The target is the EIIB component of a Lactococcus PTS system transporter: MLQIGLFCTTSLSGTILIGLLKEKIKDFEKEIKVMSFPLSEVLMVGKDCDCILLSPQARFNYQKIKKEFSDEKLIMIPAEDFVSDDVSRIAEAIKAKLK

The starting design is a 90-residue minibinder: GDEFEDFDIEEAIEFLKIMIKGQAKRAIKLGLSEETLKEKAYEEVEDIMWFYLEEDDDDDEEKKIIKKIFKKLKKKATELVKKNWKKFNN

The site on the target takes in the T9–T10 loop and the helix after it, the stretches L39–L43 and P56–I65, and the region from A79 to D85. All structures and binding outcomes here are computer predictions, with nothing measured. Each round swaps binder residues in the current lead, initially the starting design, which has no reliable placement on the target.

Round 1. What do L32→M, in a loop, and E54→K, in helix 2, do for this unplaced binder?

Result: Computed binding is about the same, and both swaps are dropped. The placement remains uncertain.

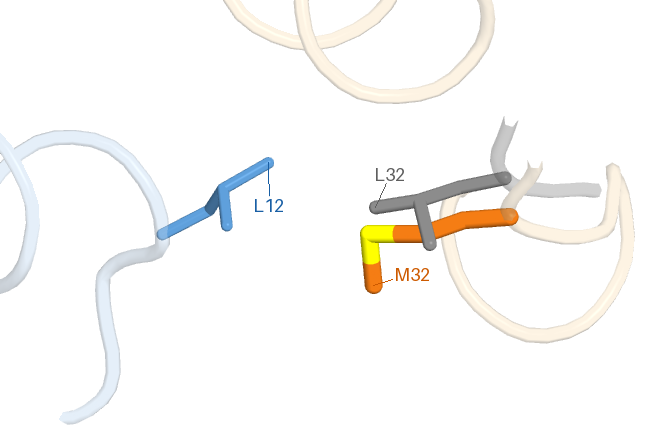
L32→M near target L12, with the old side chain gray, the new one orange and target residues blue. Dashes in these pictures mark polar contacts in a single prediction; a bond that most other predictions lack is treated as absent in the text.

Round 2. What about K40→Q in helix 2, where the lysine has no dependable contacts?

Result: The modelled interaction gets stronger, making this the current lead. The binder now settles with Q40 against target L12. A neutral amide probably suits that hydrophobic neighbor better than a charge does.

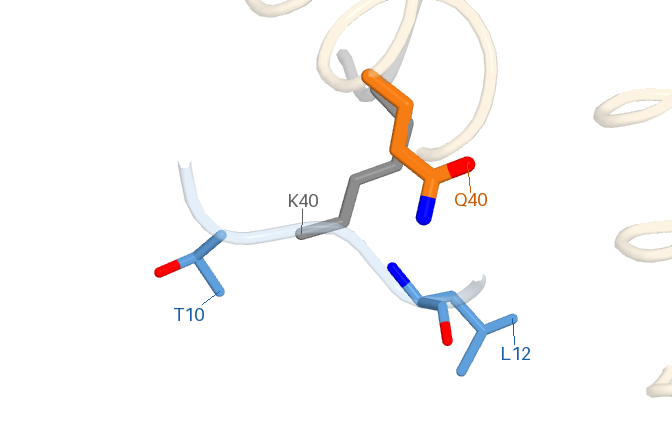
K40→Q beside target T10 and L12.

Round 3. How do R26→E and D47→M fare? R26, in helix 1, touches target I16 and V83 and forms a salt bridge with D85. D47, in helix 2, hydrogen-bonds to target T9 and N61 and lies against L39 and Q57.

Result: Computed binding goes down, and the pair is discarded. The binder loses its reliable placement, plausibly because one or both polar anchors are gone.

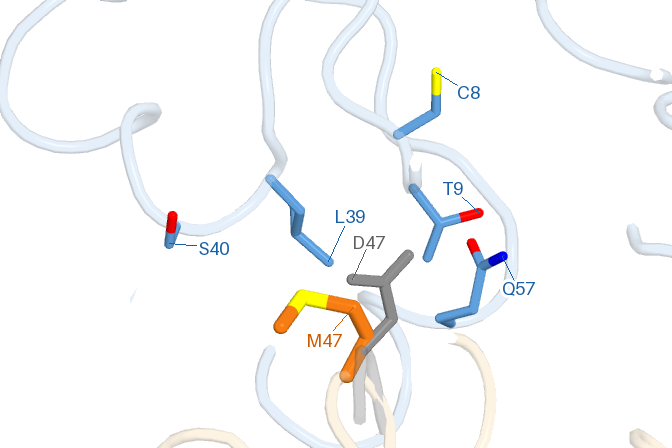
D47→M among target T9, L39 and Q57.

Round 4. Does G1→S matter, at a chain end with no lasting target contact?

Result: The swap is predicted to be tolerated, without benefit, and is left behind. Serine finds no steady partner either.

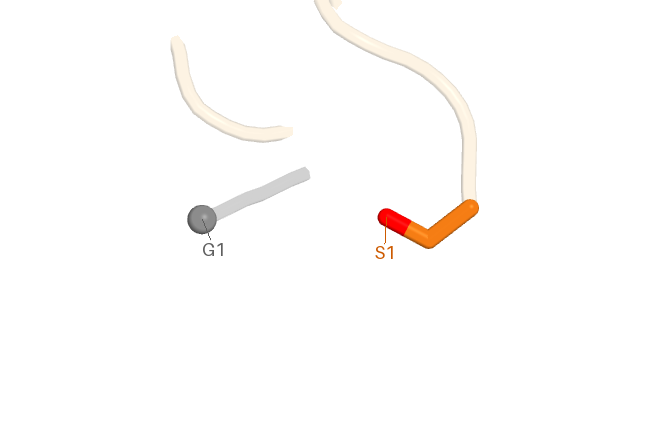
G1→S, with the old binder overlaid on the new pose and no target residue close enough to show.

Round 5. What comes of A27→V, F51→G and I66→T? Of the old residues, only F51 steadily touches the target, at N61 and K64.

Result: This is a better predicted binder, and all three swaps stay. V27 grazes target L12, G51 makes a backbone hydrogen bond to target N61, and T66 stays off the interface. Removing the ring may ease crowding, though no swap is isolated.

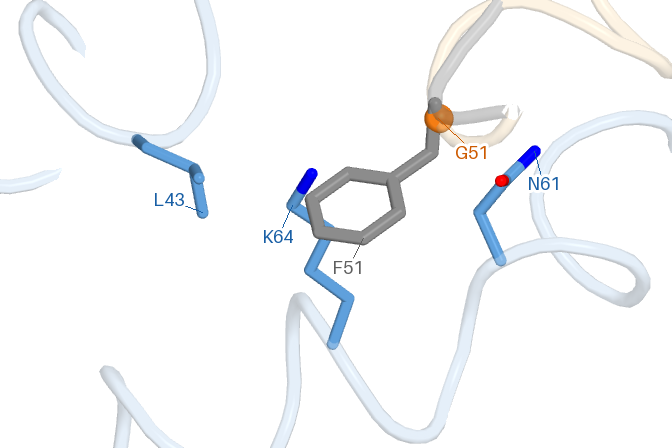
F51→G near target L43, N61 and K64.

Round 6. E44 touches target T10 and hydrogen-bonds to Q57. What happens with E44→I?

Result: Computed binding goes up, and I44 is kept. It rests against target Q57, which now hydrogen-bonds to binder D47, while binder M19 regains target P56 and A79. This spot may prefer a nonpolar side chain to a partly buried charge.

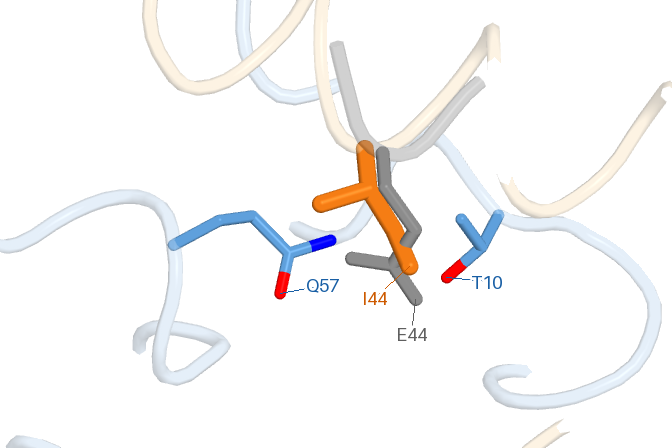
E44→I beside target T10 and Q57.

Round 7. What does I48→V do, where isoleucine leans on target F60 and its backbone bonds to N61?

Result: The modelled interaction holds level, so I48 stays. Valine preserves both contacts, and a new salt bridge from binder E54 to target K64 brings no evident gain.

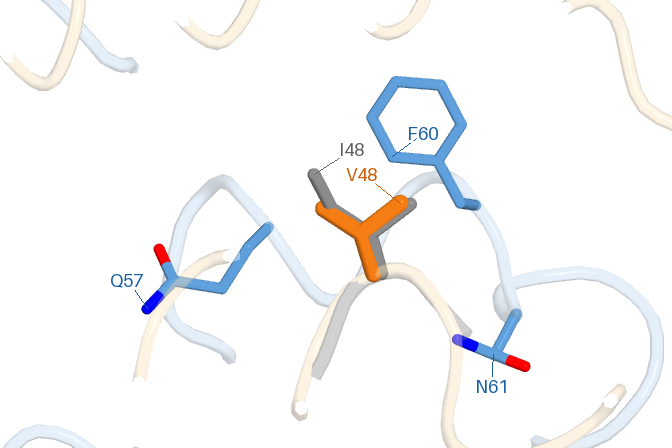
I48→V near target Q57, F60 and N61.

Round 8. What if I48→V comes with R26→M and L30→T? R26 touches target I16 and makes polar links to S13, F82 and D85, while binder L30 meets target L12.

Result: The variant is expected to be a weaker binder and is set aside. M26 lies along target L12, S13 and I16 without the polar links, and T30 only brushes I16. Since I48→V alone is neutral, the other swaps are the likelier cause.

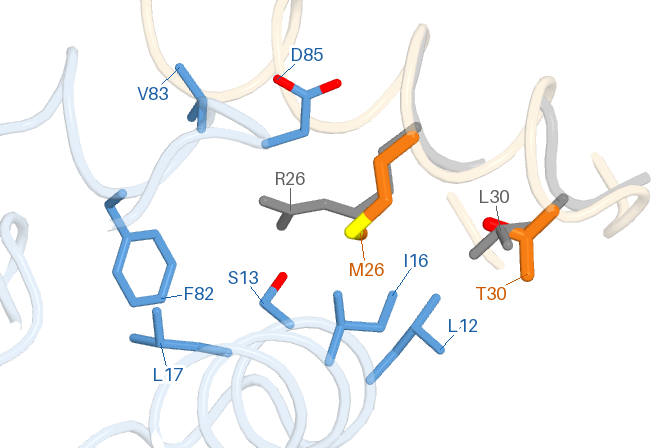
R26→M and L30→T facing target L12, S13, I16, F82 and D85.

Round 9. F15 spans target P56, Q57, R59 and F60, and E43 sits against target T9 and T10. How do F15→V and E43→S play out?

Result: The pair is predicted to be advantageous and joins the current lead. V15 retains target Q57 and F60, S43 keeps both threonines, and binder F7 and I18 reach target F60 and A79, respectively. Smaller side chains may let the helices settle closer, even though R26 loses its salt bridge.

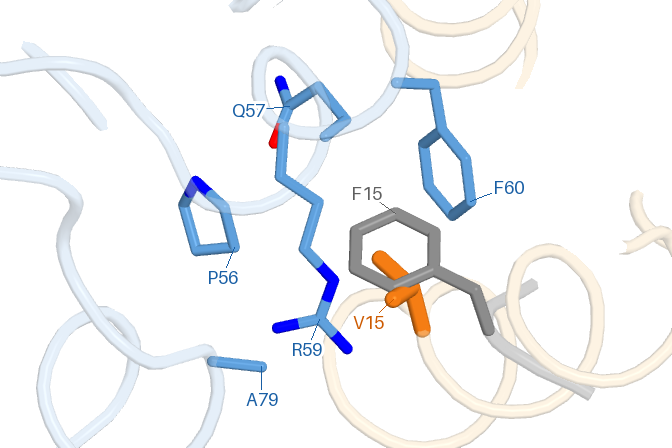
F15→V near target P56, Q57, R59 and F60.

Round 10. What about V15→I, Q23→M and I44→M? V15 touches target Q57 and F60, Q23 hydrogen-bonds to target S13, and I44 meets target Q57.

Result: Computed binding hardly moves, and none is kept. On the target, I15 contacts P56, R59 and F60, M23 contacts L12 and S13, and M44 stays with Q57. Gains and losses may cancel.

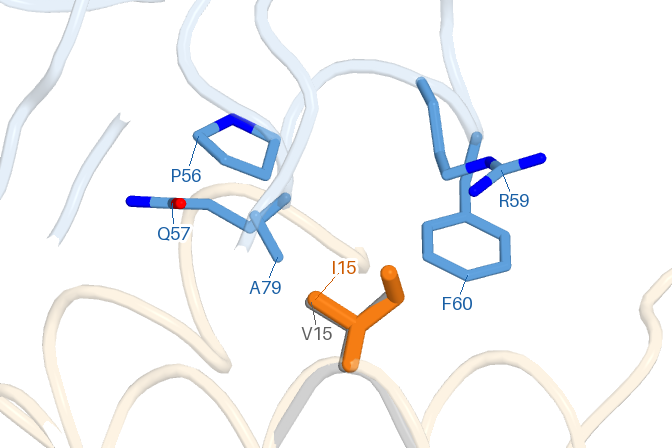
V15→I near target P56, Q57, R59 and F60.

Round 11. A12 sits against target F60, and M19 against target P56, A79 and F82. What follows from A12→E and M19→L?

Result: The modelled interaction gets much weaker, and the current lead stands. L19 keeps methionine's partners and adds target Q57, but E12 only skims target R59 and F60, and binder E11 and V15 lose F60. A larger, charged residue beside that ring is the likely problem.

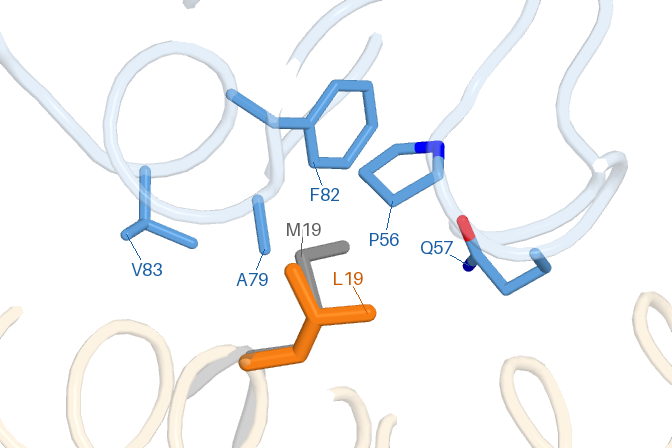
M19→L among target P56, Q57, A79 and F82.

Round 12. What does V15→A do where valine meets target Q57 and F60?

Result: This is a poorer predicted binder, so V15 remains. Alanine keeps target F60 but loses Q57, suggesting it is too small to fill the space.

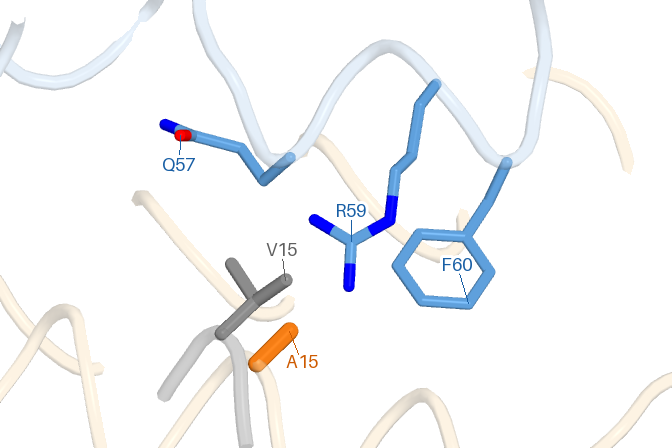
V15→A near target Q57, R59 and F60.

Round 13. E11 forms a salt bridge with target R59, and both E11 and A12 touch target F60. How do E11→D and A12→D fare?

Result: They are predicted to be severely damaging and are rejected. D12 still touches target F60, but the shorter D11 scarcely reaches R59 and the bridge disappears. That loss, the charge beside the ring, or both could be responsible.

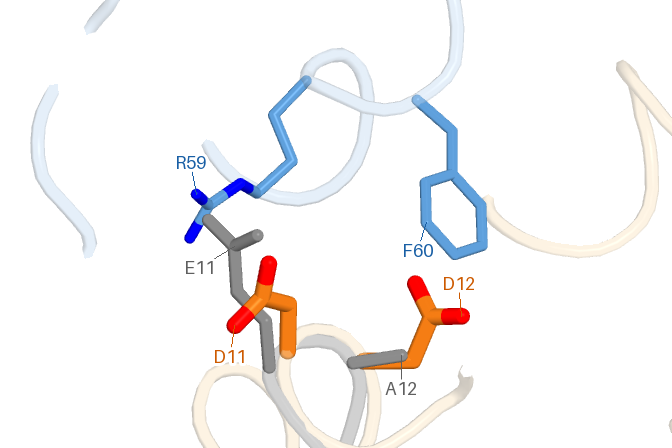
E11→D and A12→D beside target R59 and F60.

Round 14. What happens with D2→L, M19→L and Q23→L? D2 has no steady partner, M19 touches target P56, A79 and F82, and Q23 hydrogen-bonds to target S13.

Result: The design is expected to be a stronger binder and becomes the current lead. L2 reaches target N61, L19 covers target P56, Q57 and A79, and L23 meets target T10. Binder R26 recovers its salt bridge, and Q40 bonds to the backbone of target S11. Added nonpolar contact may help, and the presence of L19 further implicates A12→E in round 11.

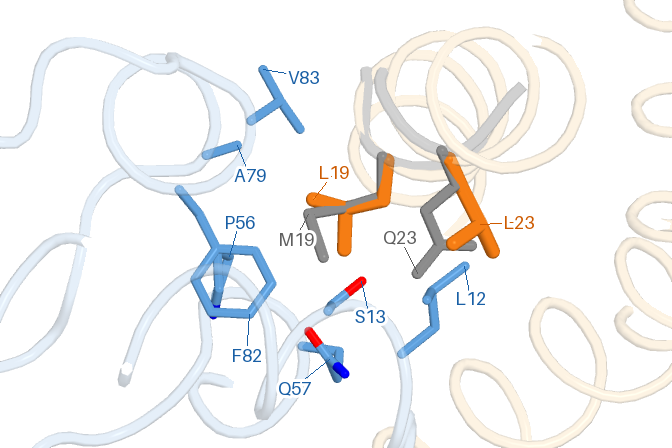
M19→L and Q23→L near target S13, P56, Q57 and A79.

Round 15. W50 contacts target L39, S40, V42, L43, N61, K64 and I65. What is the effect of W50→N?

Result: Computed binding goes down sharply, and W50 stays. Asparagine manages only a contact with target L39 and a backbone bond to N61, probably leaving much of this hydrophobic patch uncovered.

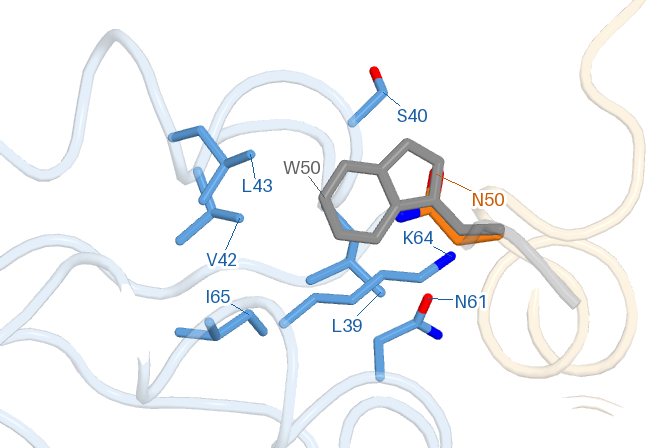
W50→N among target L39, V42, L43, N61, K64 and I65.

Round 16. What do F4→I and I48→M bring? F4 has no lasting contact, while I48 touches target Q57 and F60 and bonds to N61 through its backbone.

Result: The modelled interaction gets stronger, and both are carried forward. I4 remains off the interface and M48 has the same partners, so the contacts do not explain the gain.

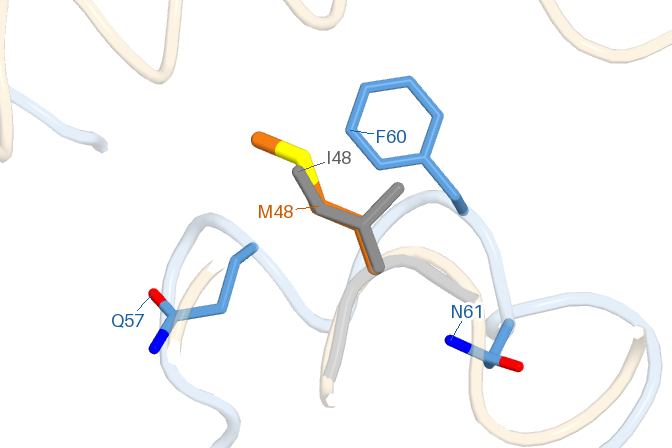
I48→M near target Q57, F60 and N61.

Round 17. How about R26→F, I44→H and M48→Y? R26 touches target I16 and V83, bonds to the F82–S84 backbone and pairs with D85. I44 meets target T10 and Q57, and M48 meets target Q57, F60 and N61.

Result: This is a far poorer predicted binder, and all three are dropped. F26 keeps target I16 and V83 but loses the polar network. H44 adds hydrogen bonds to target T10, S13 and Q57, and Y48 keeps methionine's partners. Losing arginine is a plausible cause, though the new rings may also crowd the interface.

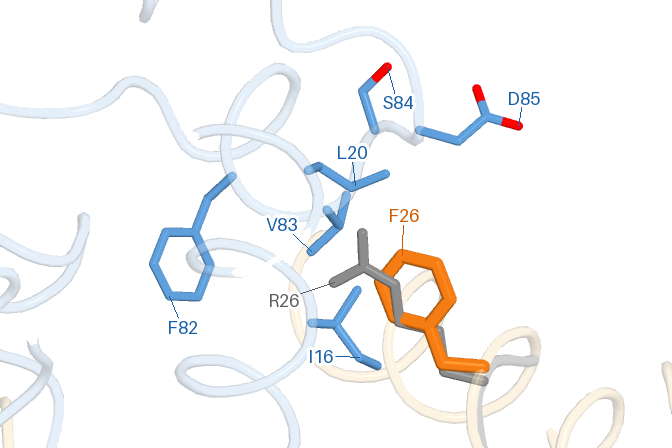
R26→F near target I16, F82, V83, S84 and D85.

The best design comes from round 16 and is expected to be a far stronger binder than the start, with a confidently modelled interface: GLEIEDFDIEEAIEVLKILIKGLAKRVIKLGLSEETLKEQAYSIVEDMMWGYLEEDDDDDEEKKITKKIFKKLKKKATELVKKNWKKFNN

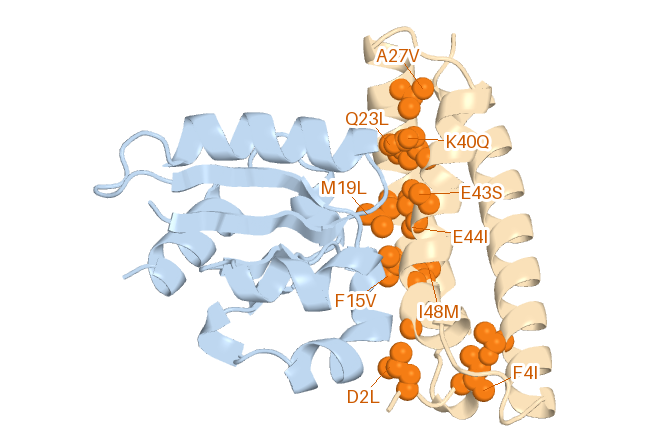
The final complex, with the target pale blue, the binder pale orange and side chains that differ from the start as orange spheres.

For this target, the predictions favor two binder helices that combine hydrophobic cover with polar anchors. On helix 2, they favor a large aromatic, W50, over target L39, V42, L43 and I65, neutral Q40 beside target L12, and nonpolar I44 and M48 along target Q57. Binder S43 and D47 hydrogen-bond to the target's T9–T10 loop, and G51 offers its backbone to target N61.

On helix 1, they favor E11 reaching target R59, small A12 against target F60, a medium aliphatic residue at 15, and leucines at 19, 23 and 30. Binder R26 ties into the target's F82–D85 stretch, and every variant lacking it is predicted to bind worse, although it is never swapped alone.

The predictions argue most directly against shrinking W50 to asparagine or V15 to alanine. The combined swaps also caution against an acid at binder position 12, shortening E11, or giving up R26 or D47.